Target, a eukaryotic deoxyuridine 5'-triphosphate nucleotidohydrolase: MESQSQQATFFPKLRVKKLVPEASIPVKGSEHAAGYDLMASAPQTVPAKGKALVSTGISMAIPIGNYGRIAPRSGLAAKNFIDVGAGVIDADYRGEVKVLLFNFSEVDFQVNMGDRIAQLIVEKYTRTEIEEVAEGDLDSTERGAGGFGSTGVQGIPSEAKKAEEVKKE

Starting minibinder, 82 residues: SELVERLEAVDVNDPAEVDRAVRLFRAFMKAAMFGEPLPDGYLTAEQIRESKAAWLALLKRMRDASDDPEYYQMQIDALEKL

This is the structural model for those sequences.
Amino acid sequence: MESQSQQATFFPKLRVKKLVPEASIPVKGSEHAAGYDLMASAPQTVPAKGKALVSTGISMAIPIGNYGRIAPRSGLAAKNFIDVGAGVIDADYRGEVKVLLFNFSEVDFQVNMGDRIAQLIVEKYTRTEIEEVAEGDLDSTERGAGGFGSTGVQGIPSEAKKAEEVKKE
Amino acid sequence: SELVERLEAVDVNDPAEVDRAVRLFRAFMKAAMFGEPLPDGYLTAEQIRESKAAWLALLKRMRDASDDPEYYQMQIDALEKL
């Protein structure tokens, strides 16, 4: 059917350019993996108890409506006590993708050309606009002003407040 | 403190809770060692000191419950030198 062939399995393209010949094109570890492996384009030492910015030698065009999130690979983090600095790649960023690595250990960590140093996850986001509100304009939540995974029992809003909040839909 | 209470409540026999605790610990280490922000802001030197004992206790509980105690011992050693 013509309509089915037109609907078949188009995914947005993640367009990638090598900035140097030594760069590697990101790959998924498996068909259903959420992230693409990012590889180093050059050797880099991450000093003990230090950090380093590691080049990938690539740039990319993330599809509009999404951003790229640089995330750790579980094996690297577990075996070497290495973490990745939080990284957001906006859809219009065309500079080189670089990965910040933190080394919590007492031993230098050697990155070699072609090593998989992080993963890239392409994520949808909701575009918003800021509206500043005055005192009393925010609704209550169970979390309230709690932080760091606070899910404990707090005062439960009255049923009148809940009904009013639902009606404002 | 709320963080200390949350750390004390971690069920070290629940793999999902352990995974979340490990991720939180790495965020703490980035903040404490390198001055990186946390979702709720920056840690002060006092906040780091106040939570260190709770983190050490949790890491030791996870070590004692784990099939890979050397992994947690490495984190304990690094935290003790912080």

The site centred on the target's Ala77 to Ala86 stretch and Phe102 to Glu106, with Lys49 and Gly50 alongside. It offered three phenylalanines (Phe81, Phe102 and Phe104) and the acidic Asp83, which the binder faced with helices 2 and 4. All structures and outcomes here were computed, and none was measured experimentally.

## Round 1: M33N, E36D, Y71N

Versus the starting design, this variant was predicted to bind far worse. Binder Met33 had rested on target Phe104, loop residue Glu36 on Phe102, and Tyr71 on target Ala78. The shorter, polar replacements probably offered less packing surface, though no reliable pose emerged to show it.

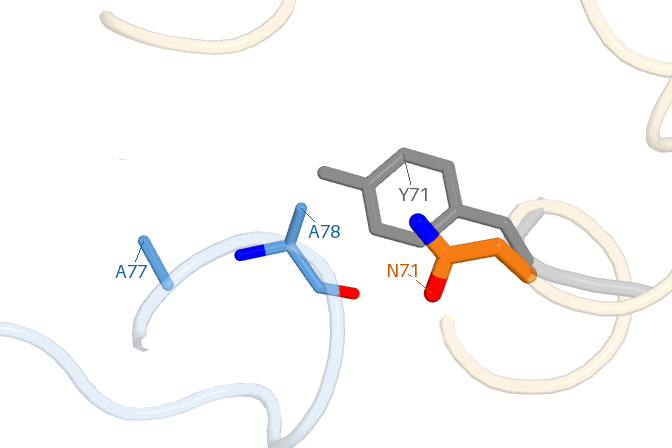
Y71N overlaid on the earlier pose by target Ala77 and Ala78, with the old side chain gray, the new one orange and the target blue. Each close-up shows one of several predicted models, with close polar atoms joined by dashes; a bond that most other predictions lack is treated as absent in the text.

## Round 2: R26H, F34M, P39K, M74L

The expected effect on affinity was strongly detrimental. In helix 2, binder Arg26 had hydrogen-bonded to the target's Ala77 backbone, while Phe34 covered Lys49, Gly50, Phe102 and Phe104. Histidine lacks arginine's reach and methionine lacks a ring, but the variant's placement was too uncertain to blame either.

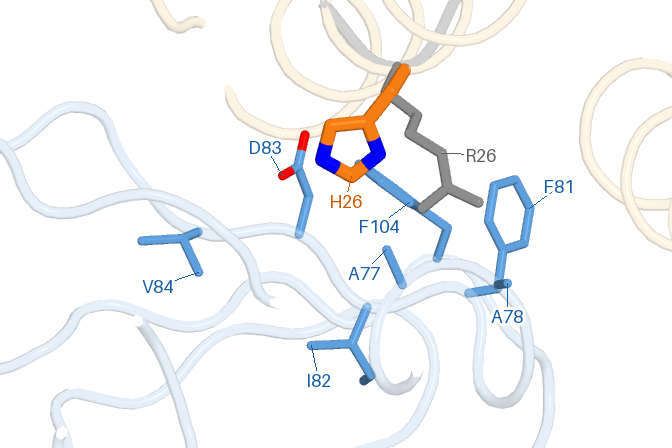
R26H overlaid on the earlier pose by target Ala77, Phe81 and Asp83.

## Round 3: R6N, K30M, D40M, Y71R

With these substitutions, the modelled complex was about as stable as before. Binder Met30 kept Lys30's packing on target Phe102 and Phe104 but lost its Asp83 salt bridge and Val84 backbone hydrogen bond. Arg71 only grazed target Ala78, and Met40 traded a hydrogen bond for packing on Gly147 and Phe148. Asn6 gained a hydrogen bond to the target's Gly149 backbone, so gains and losses may have cancelled. The starting design remained the current lead.

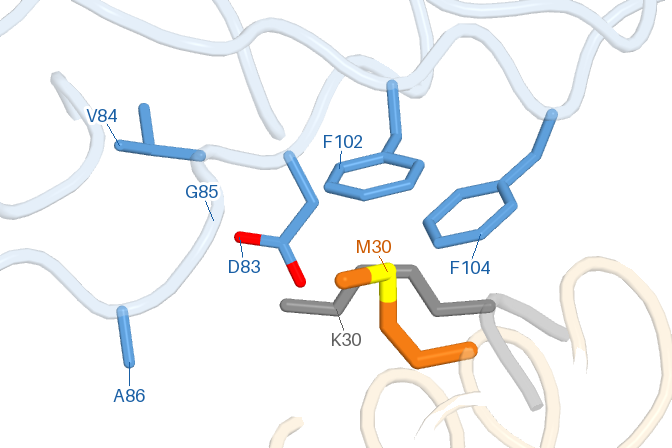
K30M beside target Asp83, Val84, Phe102 and Phe104.

## Round 4: R6S, F25L, K30I, L38I

Predicted binding deteriorated sharply. Binder Phe25 had lain against target Phe81, and Leu38 against Phe148. Isoleucine at 30 is uncharged like methionine but shorter and branched, so it may have fitted poorly along Phe102 and Phe104. No dependable pose was available to check this.

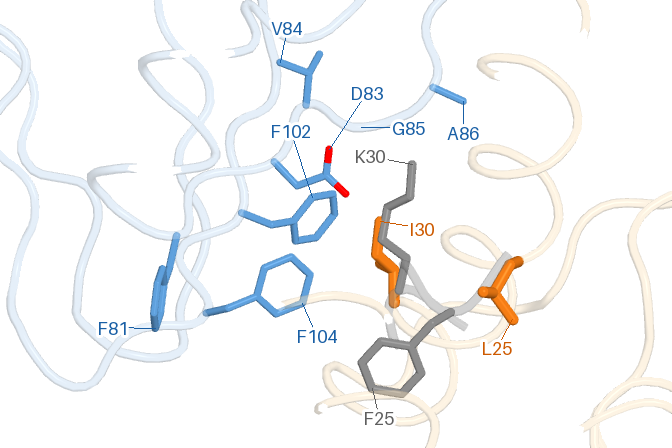
K30I and F25L near target Phe81, Asp83, Phe102 and Phe104.

## Round 5: R6N, R26Y, M29Y, Y71L

Against the current lead, this set was computed to bind much worse, and its position on the target was unresolved. Two rigid tyrosines replaced flexible helix 2 residues: Arg26, by target Ala77 and Asp83, and Met29, on Phe104. Crowding or the lost charge could have been responsible.

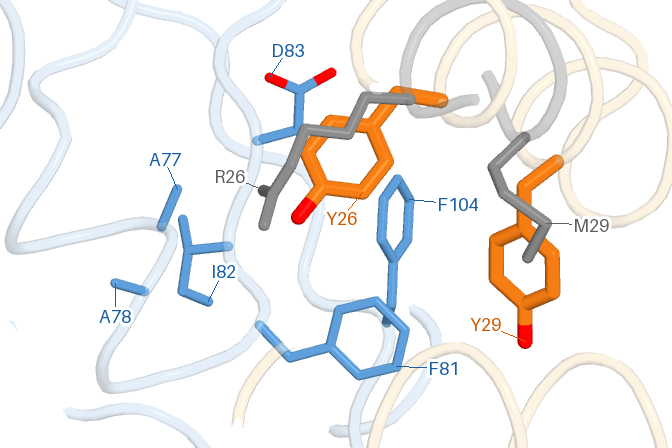
R26Y and M29Y near target Ala77, Phe81, Asp83 and Phe104.

## Round 6: R6F, K30W, M74L

The predicted effect on affinity was heavily unfavourable. Tryptophan put a bulky ring where slender binder Lys30 had reached target Asp83, and leucine changed the shape of helix 4's Met74 contact with Phe81. Either might have spoiled the fit, which could not be modelled with confidence.

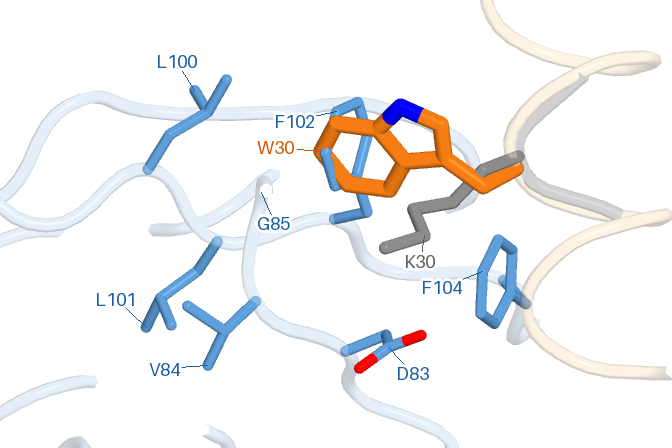
K30W overlaid on the earlier pose by target Asp83, Phe102 and Phe104.

## Round 7: E2D, F25L, Q75M

The complex was predicted to be more stable, and this variant became the current lead. Binder Leu25 and Met75 both kept contact with target Phe81, and the pose shifted so that Met29 joined them. Asp2 lost Glu2's faint touch on target Ser150.

Methionine plausibly suited an aromatic neighbour better than polar glutamine had, although no substitution was isolated. F25L had also appeared in round 4, so it was evidently tolerable in different company.

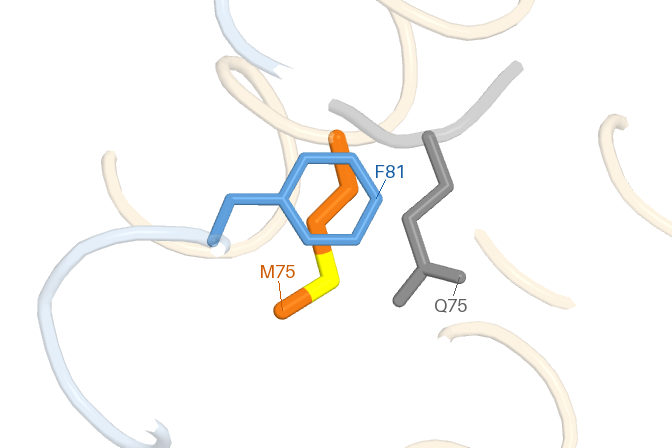
Q75M beside target Phe81.

## Round 8: L24V, R49E, K60R

Modelled binding fell steeply. None of these binder positions had steadily touched the target in the current lead, and afterwards only Val24 brushed Ile156. Yet the pose moved: Leu25 left target Phe81, and Arg26 left Ala77 while gaining an Asp83 salt bridge. The lost packing may have mattered, but the contacts did not explain the move.

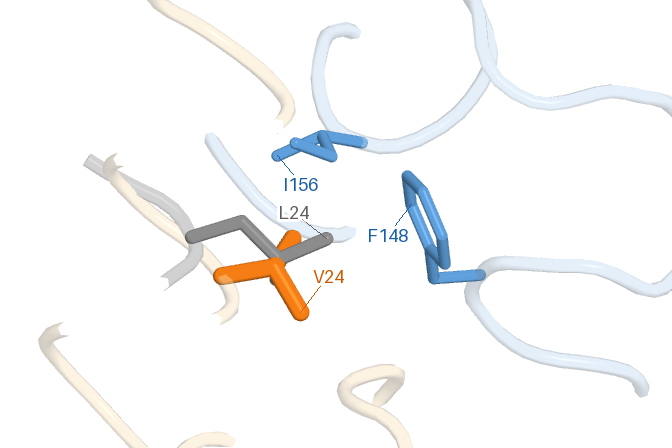
L24V by target Phe148 and Ile156, with the old binder overlaid on the new pose.

## Round 9: F34R, K81Y, L82V

This variant was expected to bind far worse than the current lead, and it had no trustworthy pose. Arginine brought positive charge to binder Phe34's largely hydrophobic seat near target Lys49. Tyrosine also removed the charge that had paired binder Lys81, in helix 4, with target Glu106.

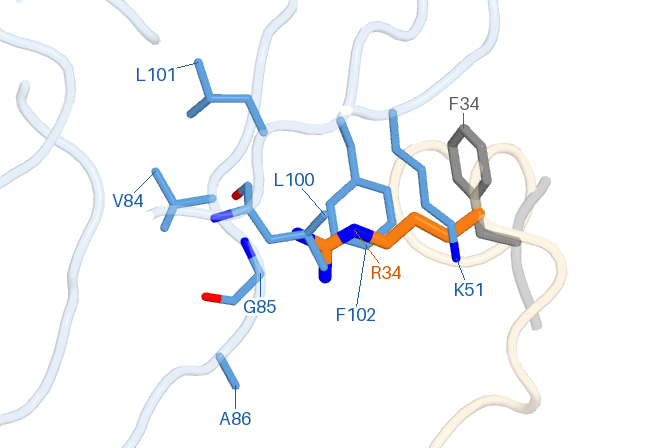
F34R overlaid on the earlier pose by target Lys51, Leu100 and Phe102.

## Round 10: L25V, M29L, M33L, F34R

The computed effect on affinity was severely detrimental. These four helix 2 residues had formed a hydrophobic strip across target Phe81, Phe104 and Phe102. Three became shorter and one charged, which probably disrupted that fit, though the new arrangement remained uncertain.

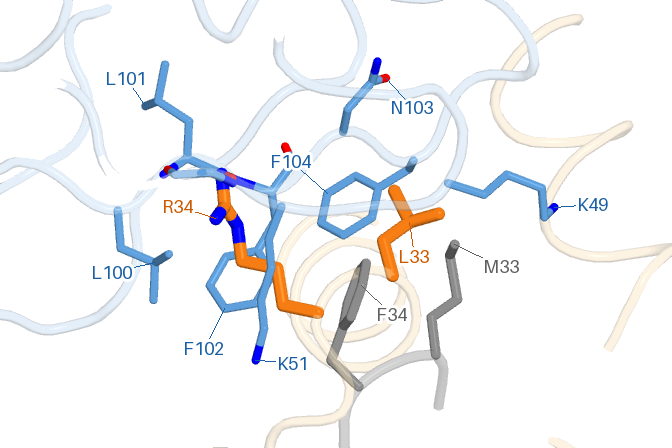
F34R and M33L overlaid on the earlier pose by target Lys49, Phe102 and Phe104.

## Round 11: M29T, F34N, E46K, K81W

The complex was expected to be much less stable, and no convincing placement was found. Small polar residues replaced binder Met29 and Phe34, likely leaving the target's phenylalanines less covered. Tryptophan could not preserve the salt bridge to target Glu106.

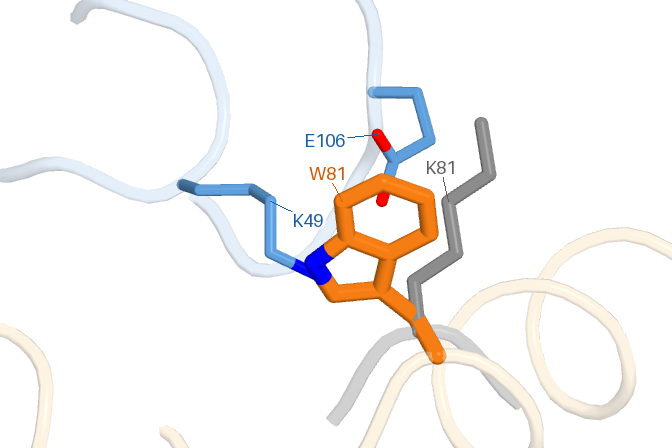
K81W overlaid on the earlier pose by target Lys49 and Glu106.

## Round 12: R26N, M29F, M74D

Predicted binding weakened greatly. Binder Arg26 had been hydrogen-bonding to the target's Ala77 and Ile82 backbones, a long reach for asparagine. Aspartate put a charge where Met74 had met target Asn80 and Phe81, and Phe29 added bulk. Without a firm pose, all three remained suspects.

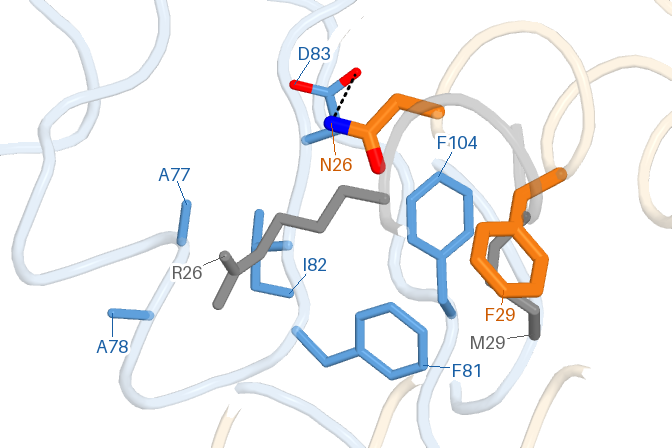
R26N and M29F near target Ala77, Phe81, Ile82 and Phe104.

## Round 13: M29I, F34M, A78I

Compared with the current lead, this variant was modelled as binding far worse. Binder Met29 and Ala78 had both touched target Phe81, and Phe34 had lain on Phe102 and Phe104. Every replacement was hydrophobic, suggesting that shape mattered too, although the resulting contacts were uncertain.

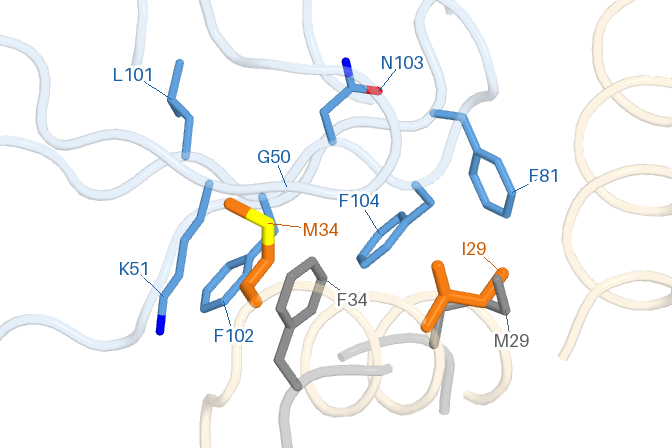
F34M and M29I overlaid on the earlier pose by target Phe81, Phe102 and Phe104.

## Round 14: F34V, D40Q, E46W

The expected effect on affinity was a large loss, with no settled pose. Of these binder residues, only Phe34 had steadily contacted the target. That made it the likeliest cause, since valine is probably too small to span Lys49, Gly50, Phe102 and Phe104.

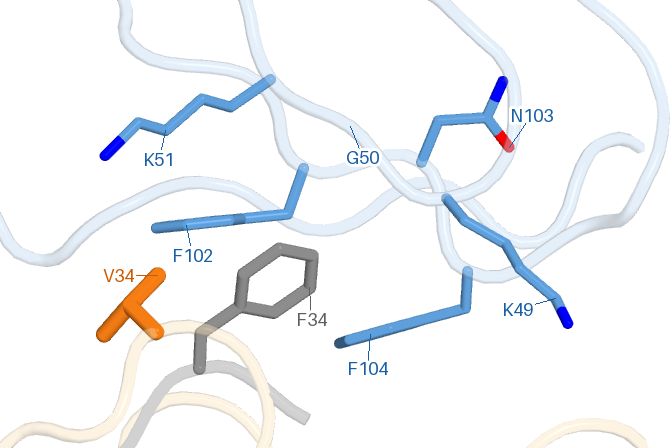
F34V near target Lys49, Gly50, Phe102 and Phe104.

## Round 15: E5K, V22L, Y71D, A78V

The complex was computed to be more stable, and these substitutions were carried forward. Binder Ala78 had touched only target Phe81, whereas Val78 also reached Phe104 and Ser105. Asp71 kept Tyr71's contacts with target Ala78 and Lys79, while Lys5 and Leu22 made no steady ones.

As the pose shifted, binder Met75 gained target Ala78, and Arg26 exchanged its Ala77 hydrogen bond for an Asp83 salt bridge. Valine filling spare room was a plausible contributor, but it was not tested alone.

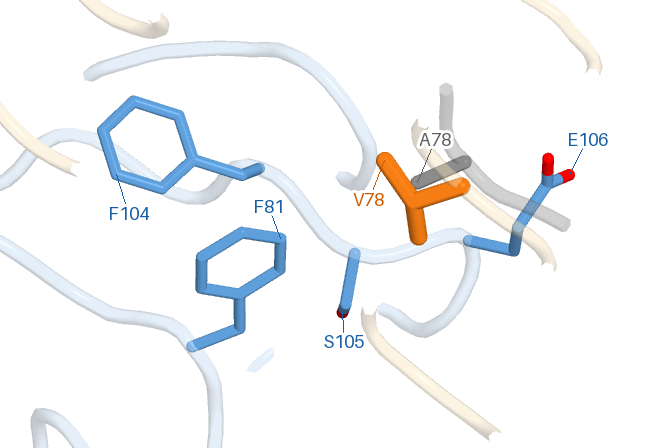
A78V beside target Phe81, Phe104 and Ser105.

## What the target wants

The best design combined E2D, F25L and Q75M with E5K, V22L, Y71D and A78V. It had a confidently modelled interface and was predicted to bind far better than the start.

Final sequence: SDLVKRLEAVDVNDPAEVDRALRLLRAFMKAAMFGEPLPDGYLTAEQIRESKAAWLALLKRMRDASDDPEDYQMMIDVLEKL

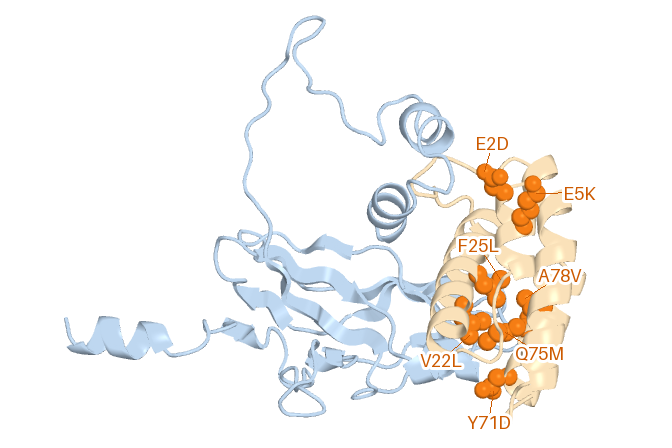
The final complex, with the target pale blue, the binder pale orange and the changed side chains as orange spheres.

The predictions favoured hydrophobic cover for the target's three phenylalanines. Binder Leu25, Met29, Met74, Met75 and Val78 surrounded Phe81. Met29, Met33 and Val78 covered Phe104, and the ring of Phe34 spanned Phe102 and Phe104.

Long, positively charged side chains suited the target's acids, with binder Arg26 and Lys30 at Asp83 and Lys81 at Glu106. Position 30 also accepted methionine in one combination, and position 71 did not need a ring.

The predictions argued against shrinking or charging binder Phe34, replacing Arg26, putting branched or aromatic residues at 29 or 30, or disturbing Met33, Met74 or Lys81. Those substitutions always came in groups, so each warning is an inference, with the most repeated support at Phe34 and Met29.